Target, a bacterial NYN domain-containing protein: MPKIAIFVDVQNIYYTTKQAYAKQFNYRNFWQYVNYQGDIVIANAYAIHKGDDGQHKFQSALKHIGFNVKLKPYIQRSDGSAKGDWDVGITIDVLEAAQQVDKVILLSGDGDFDLLLQKVRDAYQVQTQVYGVPSLTANSLIDAADEFTPILQDMLF

Starting design, a 67-residue minibinder: MTRKEAYEELDELFDMFVEAGLPLDEGVEEWIFLHQQLMFAESEEEEQEAIEEIEELVARERRRLRQ

Predicted starting complex, target first:
Amino acid sequence: MPKIAIFVDVQNIYYTTKQAYAKQFNYRNFWQYVNYQGDIVIANAYAIHKGDDGQHKFQSALKHIGFNVKLKPYIQRSDGSAKGDWDVGITIDVLEAAQQVDKVILLSGDGDFDLLLQKVRDAYQVQTQVYGVPSLTANSLIDAADEFTPILQDMLF
Amino acid sequence: MTRKEAYEELDELFDMFVEAGLPLDEGVEEWIFLHQQLMFAESEEEEQEAIEEIEELVARERRRLRQ
Repeated sequence: MPKIAIFVDVQNIYYTTKQAYAKQFNYRNFWQYVNYQGDIVIANAYAIHKGDDGQHKFQSALKHIGFNVKLKPYIQRSDGSAKGDWDVGITIDVLEAAQQVDKVILLSGDGDFDLLLQKVRDAYQVQTQVYGVPSLTANSLIDAADEFTPILQDMLF
Repeated sequence: MTRKEAYEELDELFDMFVEAGLPLDEGVEEWIFLHQQLMFAESEEEEQEAIEEIEELVARERRRLRQ
């Protein structure tokens, strides 16, 4: 069975599914679907927190499904520009995992990951797959991935 | 209820799920959904909507888990 690494941009997925469908991504259904395809050896979910939001039990709930939750504190600058950003952290983790797995799955529509996926595809023998809301996923990201899977009703709650 | 109280209710309900064996069922899924709705609310209106739905979840799931 192929070794699979999963990387979830939690807030991108939350806001894009809310905007497009008024629904949320169903982490349990997604896990079951991917676990049928291969051996999930890495599963990280990346989120920003406000410090008083009950993050411990949230991490435990997602861990019960199988996700390791990584949290950064919310950093707000006076101009409102920096809202917490996992792009570098996700990029580092993907590049490290790409050396150890057969498939990388990214859950995000953020086009800033297009160069990451191009690098992974060019440098390693790894398949790349993106899950995203079709209308809210950058075309450059879709083009950089080996496979794009639209998030549809079977993955929504 | 307040935002702080809503998190406390969610935490208590999660402990009840753990005591019940933490089944991966619709109750746990909705718990995750509403926790995110509160955590990622961008306005007082969204926050209040999340709190109201959390009250409903907690009441329903406590009845279900009463045994």

The binder's first two helices and the loop between them cover a largely helical site. There the target presents nonpolar and aromatic residues (Val10, Tyr14, Phe58, Ala61, Leu62, Phe157), basic Arg28 and Lys57, and a loop carrying acidic Asp52 and Asp53. All structures and binding outcomes here are computed predictions, not measurements.

## Position 26

Problem: Binder Glu26, in helix 2, has no steady target contact. Which binds more tightly, the p.Glu26Arg variant or the starting design?

Solution: Neither; they are predicted to be equivalent. Arg26 reaches target Phe157, apparently to little benefit.

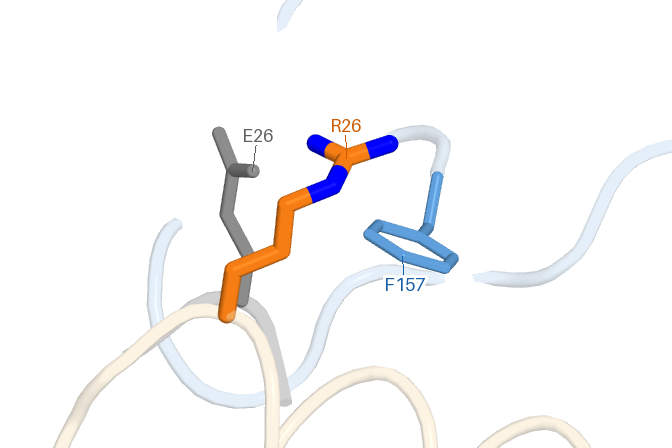
The p.Glu26Arg substitution beside target Phe157, with the old side chain gray, the new one orange and target residues blue. Only one of the repeated predictions is pictured each time, with dashes for its possible hydrogen bonds; the text goes by what most predictions agree on, which may be fewer bonds.

## Position 33

Problem: Binder Phe33, in helix 2, touches target Gln24 and Phe157, and a backbone hydrogen bond links it to Gln24. What would p.Phe33Val do to binding?

Solution: Little change is predicted. Valine keeps these contacts, so the ring seems dispensable.

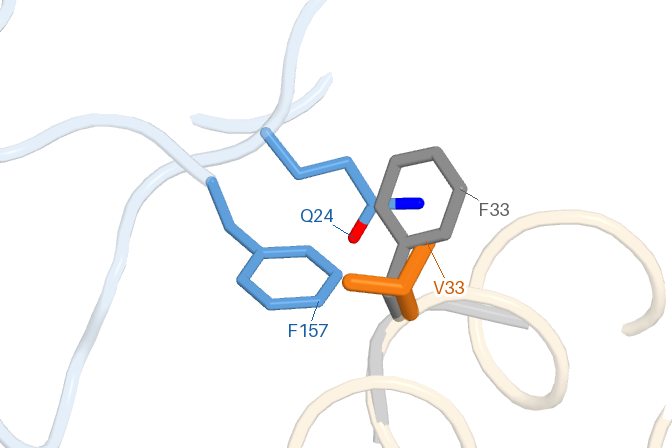
The p.Phe33Val substitution with target Gln24 and Phe157.

## Position 39

Problem: Binder Met39, in helix 2, rests against target His49, Asp53 and Phe58. Does p.Met39Gln compromise binding?

Solution: Yes, predicted binding suffers badly. Gln39 instead hydrogen-bonds to target Gln55 and the Ile48 backbone. These bonds probably cannot repay the lost nonpolar packing and the cost of stripping water from an amide.

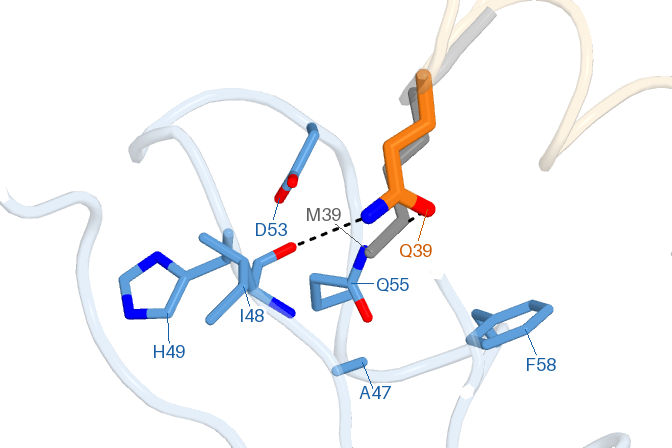
The p.Met39Gln substitution among target Ile48, His49, Asp53, Gln55 and Phe58.

## Positions 22, 29, 30 and 46

Problem: Binder loop residue Leu22 contacts target His64. In helix 2, Glu29 forms a salt bridge with target Arg28 and, like Glu30, touches target Phe157; Glu46 in helix 3 pairs with target Lys18. Does combining p.Leu22Ile, p.Glu29Arg, p.Glu30Leu and p.Glu46Val cost affinity?

Solution: Yes, predicted affinity falls steeply, and the binder cannot be placed reliably. Repulsion between Arg29 and target Arg28 is plausible, but no substitution is isolated.

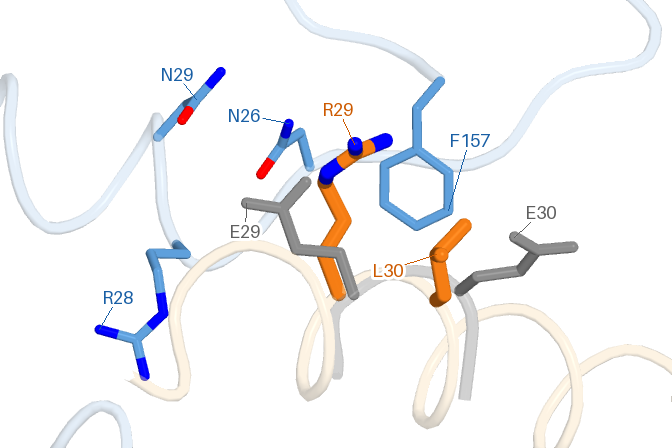
The p.Glu29Arg and p.Glu30Leu substitutions near target Arg28 and Phe157.

## Positions 24, 33, 37 and 40

Problem: Binder loop residue Leu24 touches target Arg28 and His64. In helix 2, Phe33 meets target Gln24 and Phe157, Gln37 grazes target Tyr14 and Gln24, and Phe40 nestles among target Val10, Gln11, Tyr14 and Tyr15. Which binds more tightly, the running best or a variant with p.Leu24Phe, p.Phe33Trp, p.Gln37Lys and p.Phe40Leu?

Solution: The running best, by a wide predicted margin. The variant has no dependable binding arrangement, so contacts cannot identify the cause.

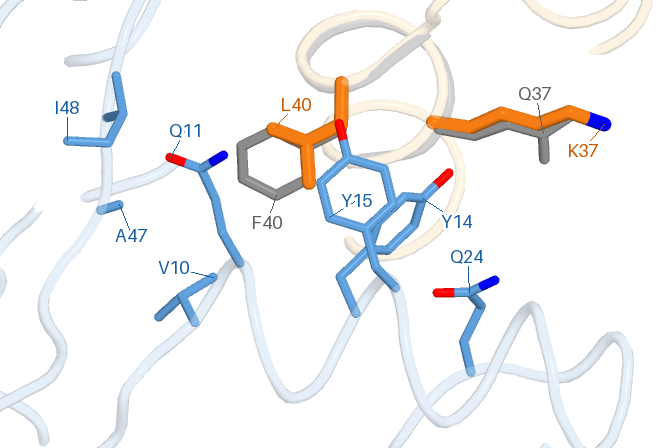
The p.Phe40Leu and p.Gln37Lys substitutions near target Val10, Gln11, Tyr14, Tyr15 and Gln24.

## Positions 3, 22, 30 and 33

Problem: Binder Arg3, in helix 1, pairs with target Asp52. Leu22 touches target His64, and Glu30 and Phe33 touch target Phe157. Suppose p.Arg3Lys, p.Leu22Tyr, p.Glu30Arg and p.Phe33Leu were introduced: what would happen?

Solution: Binding is predicted to weaken. Lys3 and Arg30 find no steady partners, and Tyr22 loses a backbone hydrogen bond with target His64, while Leu33 preserves its contacts. Any of these losses could contribute.

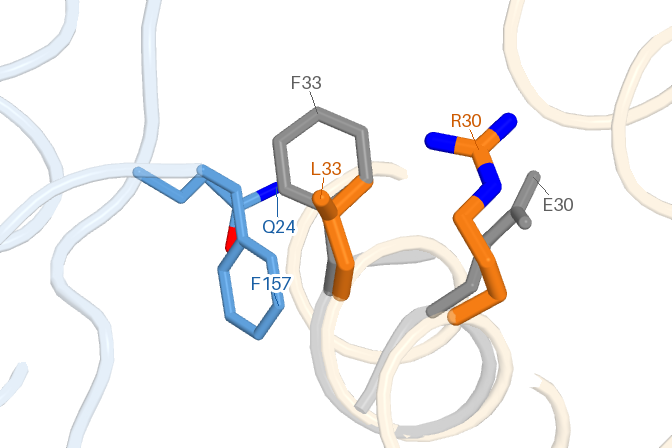
The p.Phe33Leu and p.Glu30Arg substitutions near target Gln24 and Phe157.

## Position 7

Problem: Binder Tyr7, in helix 1, lies against target Asp52 and Asp53. Is binding compromised by p.Tyr7Thr?

Solution: Yes, modelled binding is weaker. Threonine makes no lasting contact and is probably too short to reach this loop.

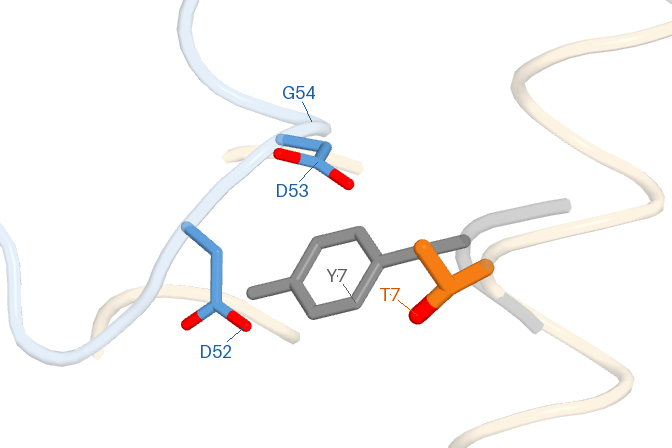
The p.Tyr7Thr substitution opposite target Asp52, Asp53 and Gly54.

## Position 29

Problem: Binder Glu29 packs against target Arg28 and Phe157, forming a salt bridge with the arginine. Does the p.Glu29Ala variant lose affinity?

Solution: Yes, predicted affinity drops. Ala29 touches only target Phe157, and binder Gln36 loses its hydrogen bond to target Gln24. Alanine seems too small to engage the arginine.

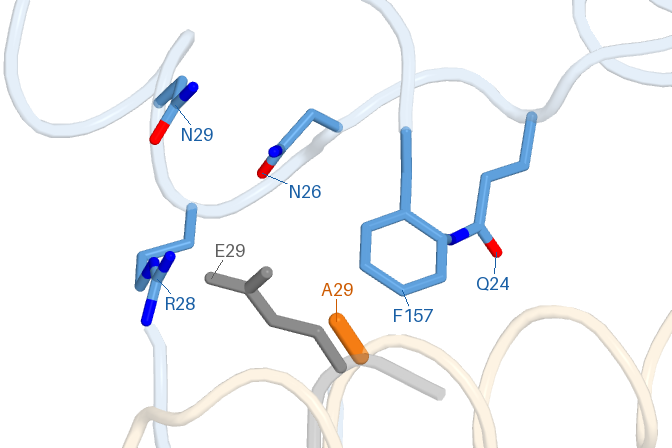
The p.Glu29Ala substitution near target Gln24, Arg28 and Phe157.

## Position 7 again

Problem: Binder Tyr7 still rests on target Asp52 and Asp53. Which binds more tightly, the p.Tyr7Lys variant or the running best?

Solution: The variant is predicted to, and becomes the running best. Lys7 hydrogen-bonds to the target Gly54 backbone, while binder Arg3 switches from target Asp52 to Asp53. Lysine has the reach threonine lacks, and its charge probably suits this acidic loop.

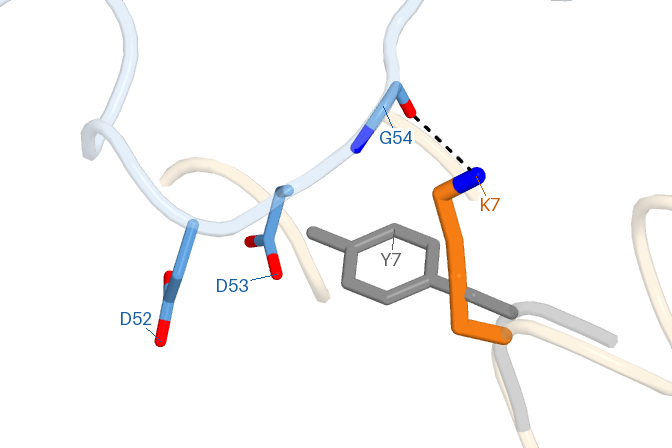
The p.Tyr7Lys substitution opposite target Asp52, Asp53 and Gly54.

## Positions 3, 31, 39 and 40

Problem: Binder Arg3 now pairs with target Asp53. In helix 2, Trp31 covers target Lys57, Phe58 and Ala61, Met39 also meets Phe58, and Phe40 sits by target Val10 and Tyr14. What would p.Arg3Thr, p.Trp31Tyr, p.Met39Tyr and p.Phe40Thr do together?

Solution: Binding is expected to weaken greatly, and no convincing complex emerges. Reshaping several large packing residues may spoil the fit, though their effects cannot be separated.

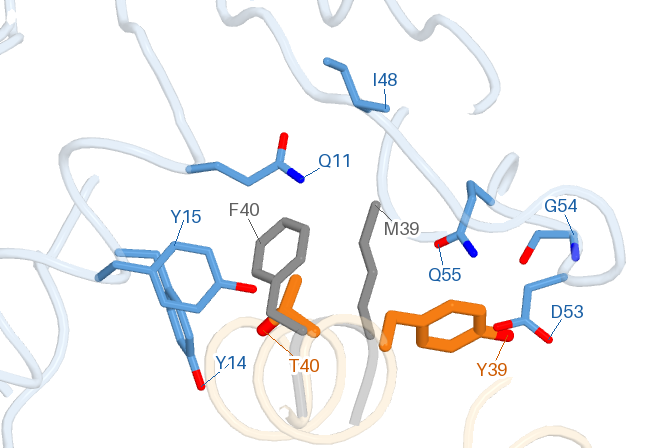
The p.Phe40Thr and p.Met39Tyr substitutions, overlaid on the earlier design's pose, near target Gln11, Tyr14, Tyr15 and Gln55.

## Position 33 again

Problem: Binder Phe33 touches target Gln24, Asn26 and Phe157. Does p.Phe33Asp compromise binding?

Solution: Yes, predicted binding declines. Asp33 still touches target Gln24 and Phe157, but Gln24 loses its hydrogen bonds with binder positions 33 and 36. Since valine was tolerated, the charge is a likelier cause than the missing ring.

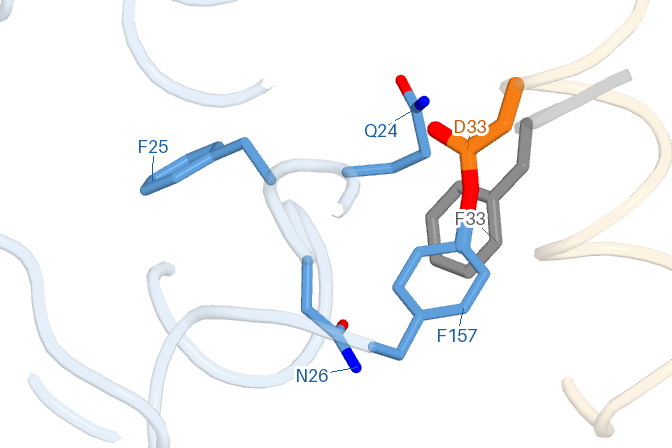
The p.Phe33Asp substitution beside target Gln24, Asn26 and Phe157.

## Positions 14, 24, 33 and 40

Problem: Binder Phe14, in helix 1, covers target Lys57, Ser60 and Ala61. Leu24 touches target Arg28 and His64, Phe33 target Gln24 and Asn26, and Phe40 target Tyr14 and Tyr15. Is affinity lost with p.Phe14Leu, p.Leu24Met, p.Phe33Ala and p.Phe40Trp?

Solution: Yes, the predicted loss is large. These positions respectively lose contact with target Ser60, Arg28, Asn26 and Tyr15, and binder Leu22 releases target His64. The fit seems to loosen in several places.

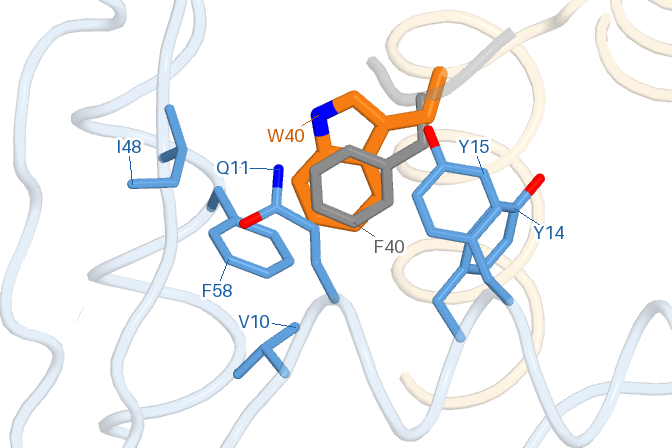
The p.Phe40Trp substitution among target Val10, Gln11, Tyr14 and Tyr15.

## Position 14

Problem: Binder Phe14 spans target Lys57, Ser60 and Ala61. Which binds more tightly, the p.Phe14Ile variant or the running best?

Solution: The running best is predicted to bind far more tightly. Ile14 misses target Ser60, as leucine did, and contacts from binder Arg3, Lys7 and Leu22 also lapse. A broad ring probably seats helix 1 better than a branched side chain.

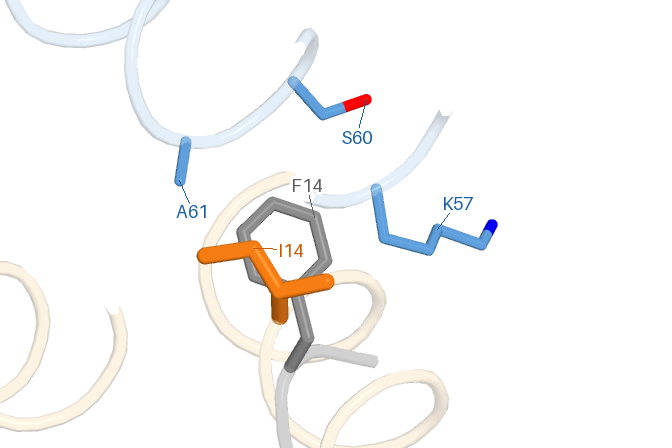
The p.Phe14Ile substitution against target Lys57, Ser60 and Ala61.

## Position 33 revisited

Problem: Binder Phe33 still meets target Gln24, Asn26 and Phe157. How would binding respond to p.Phe33Thr?

Solution: The prediction barely moves. Thr33 loses target Asn26 but, like valine, preserves the backbone hydrogen bond with Gln24. A small, neutral side chain apparently suffices.

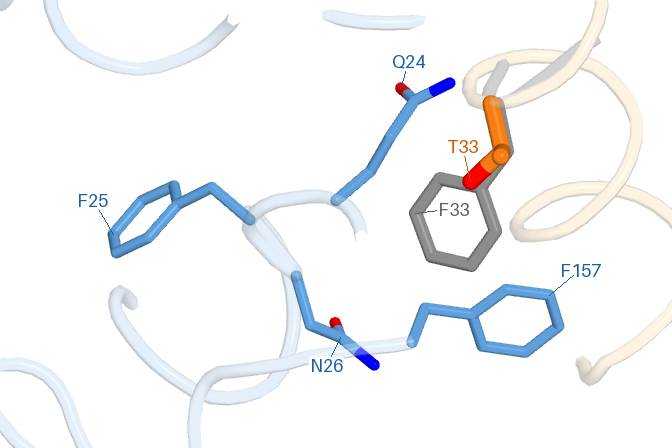
The p.Phe33Thr substitution beside target Gln24, Asn26 and Phe157.

## Position 29 again

Problem: In the running best, binder Glu29 contacts the target through its salt bridge with Arg28. Does p.Glu29Leu compromise binding?

Solution: No, it strengthens predicted binding and is carried forward. Leu29 packs against target Arg28 and Phe157, and binder Leu24 gains target Ile65. Together with the alanine result, this suggests that sufficient nonpolar bulk can outdo the charge pair.

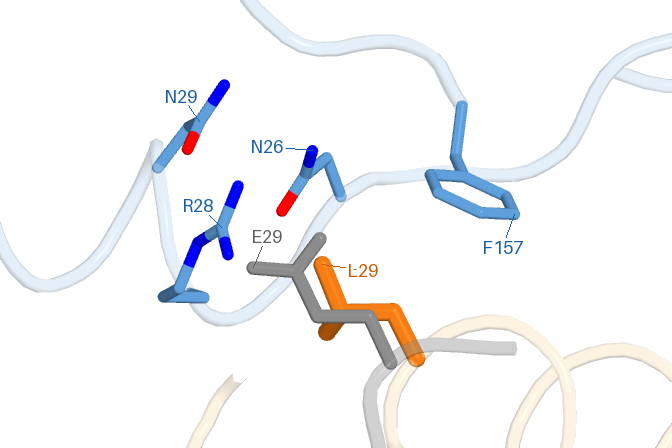
The p.Glu29Leu substitution between target Arg28 and Phe157.

## Position 24

Problem: Binder Leu24 now touches target Arg28, His64 and Ile65, with a backbone hydrogen bond to Arg28. Does the p.Leu24Lys variant lose affinity?

Solution: Yes, computed affinity falls sharply. Lys24 retains only target His64. A positive charge probably fits poorly between an arginine and a nonpolar isoleucine.

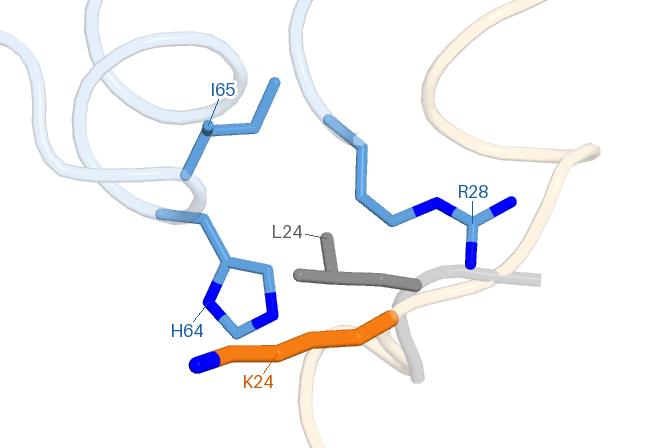
The p.Leu24Lys substitution near target Arg28, His64 and Ile65.

## Positions 16, 26, 33 and 36

Problem: Binder Met16, in helix 1, has no steady target contact, and Glu26 brushes target Phe157. Phe33 and Gln36, in helix 2, both hydrogen-bond with target Gln24; Gln36 also touches target Tyr14 and Phe58. Which binds more tightly, the running best or a variant with p.Met16Glu, p.Glu26Arg, p.Phe33Asp and p.Gln36Met?

Solution: The variant is predicted to, and all four substitutions are kept. Met36 fits among target Val10, Tyr14, Tyr27 and Phe58, Arg26 meets target Phe157, Asp33 touches target Gln24 without the hydrogen bond, and Glu16 stays out of contact. Filling an aromatic pocket with methionine is a plausible explanation, since Arg26 alone was neutral and Asp33 alone unfavorable in earlier designs, but Met36 is never tested alone.

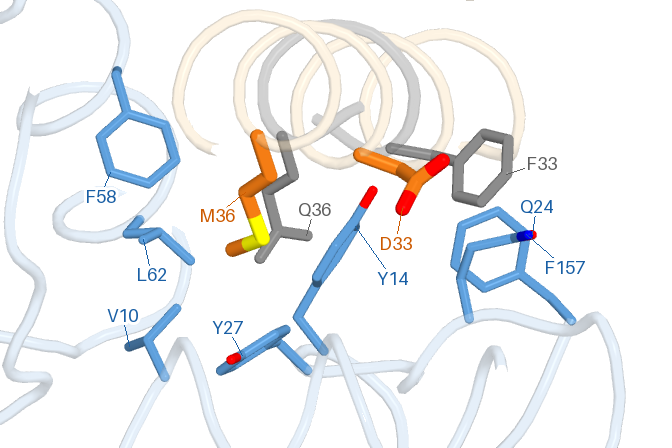
The p.Gln36Met and p.Phe33Asp substitutions near target Val10, Tyr14, Gln24, Tyr27 and Phe58.

## Position 42

Problem: Binder Glu42, in the loop after helix 2, hydrogen-bonds to target Tyr15. What would p.Glu42Trp do to binding?

Solution: Little change is expected, and the running best stands. Trp42 trades that bond for packing against target Tyr74 and Ala82, seemingly an even exchange.

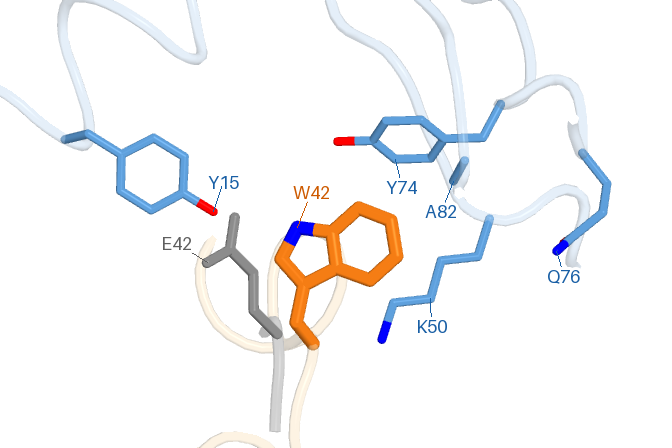
The p.Glu42Trp substitution near target Tyr15, Tyr74 and Ala82.

## Positions 7, 29, 30 and 36

Problem: Binder Lys7 bonds to the target Gly54 backbone, Leu29 touches target Arg28 and Phe157, Glu30 skims Phe157, and Met36 fills the pocket by target Tyr27. Do p.Lys7Tyr, p.Leu29Met, p.Glu30Ile and p.Met36Gln compromise binding?

Solution: Yes, predicted binding is far weaker. Tyr7 lacks the hydrogen bond and Gln36 loses target Val10 and Tyr27, although Met29 and Ile30 both pack against target Phe157. The two reversions may be responsible, but neither is isolated here.

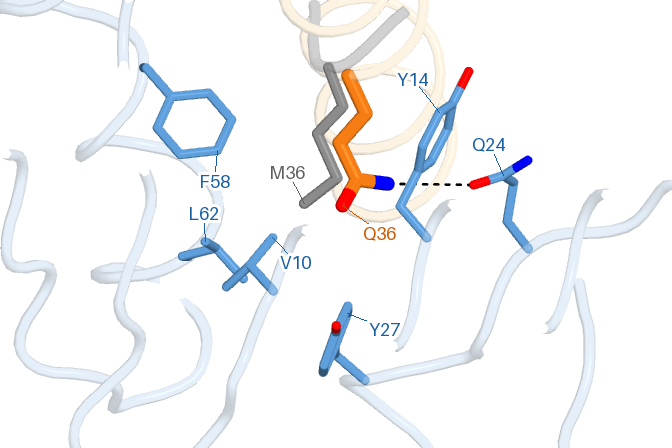
The p.Met36Gln substitution among target Val10, Tyr14, Tyr27 and Phe58.

## What the predictions favor

The best design overall carries p.Tyr7Lys, p.Met16Glu, p.Glu26Arg, p.Glu29Leu, p.Phe33Asp and p.Gln36Met. It has a confidently modelled interface and is predicted to bind far better than the starting design.

Final sequence: MTRKEAKEELDELFDEFVEAGLPLDRGVLEWIDLHMQLMFAESEEEEQEAIEEIEELVARERRRLRQ

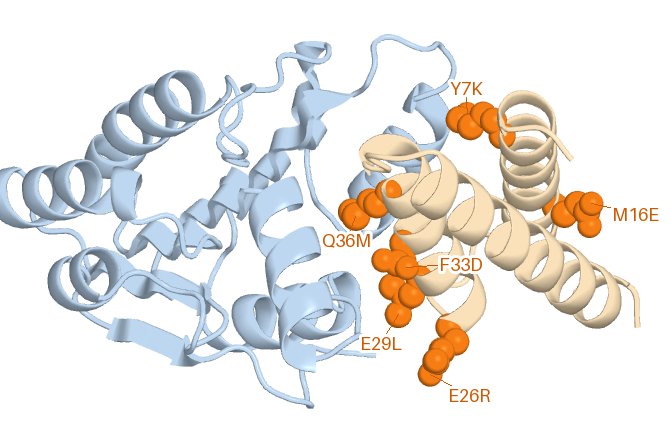
The whole final complex, with the target pale blue, the binder pale orange and side chains that differ from the start as orange spheres.

The predictions favor a well-filled, nonpolar interface. Single substitutions support the binder's aromatic Phe14 over target Ser60 and Ala61, Leu24 and Leu29 around target Arg28, and Met39 against target Phe58. Binder Trp31, Ile32, Met36 and Phe40 complete this surface, though none is tested alone. At the target's acidic loop, a long, positive side chain is favored at binder position 7, with Arg3 nearby.

Binder positions 26 and 42 accept the alternatives tried, and position 33 accepts small, neutral residues; its aspartate is unfavorable alone despite appearing in the final design. The predictions argue against short side chains at binder positions 7 and 29, a branched residue at 14, a positive charge at 24, and trading nonpolar packing for hydrogen bonds at 39.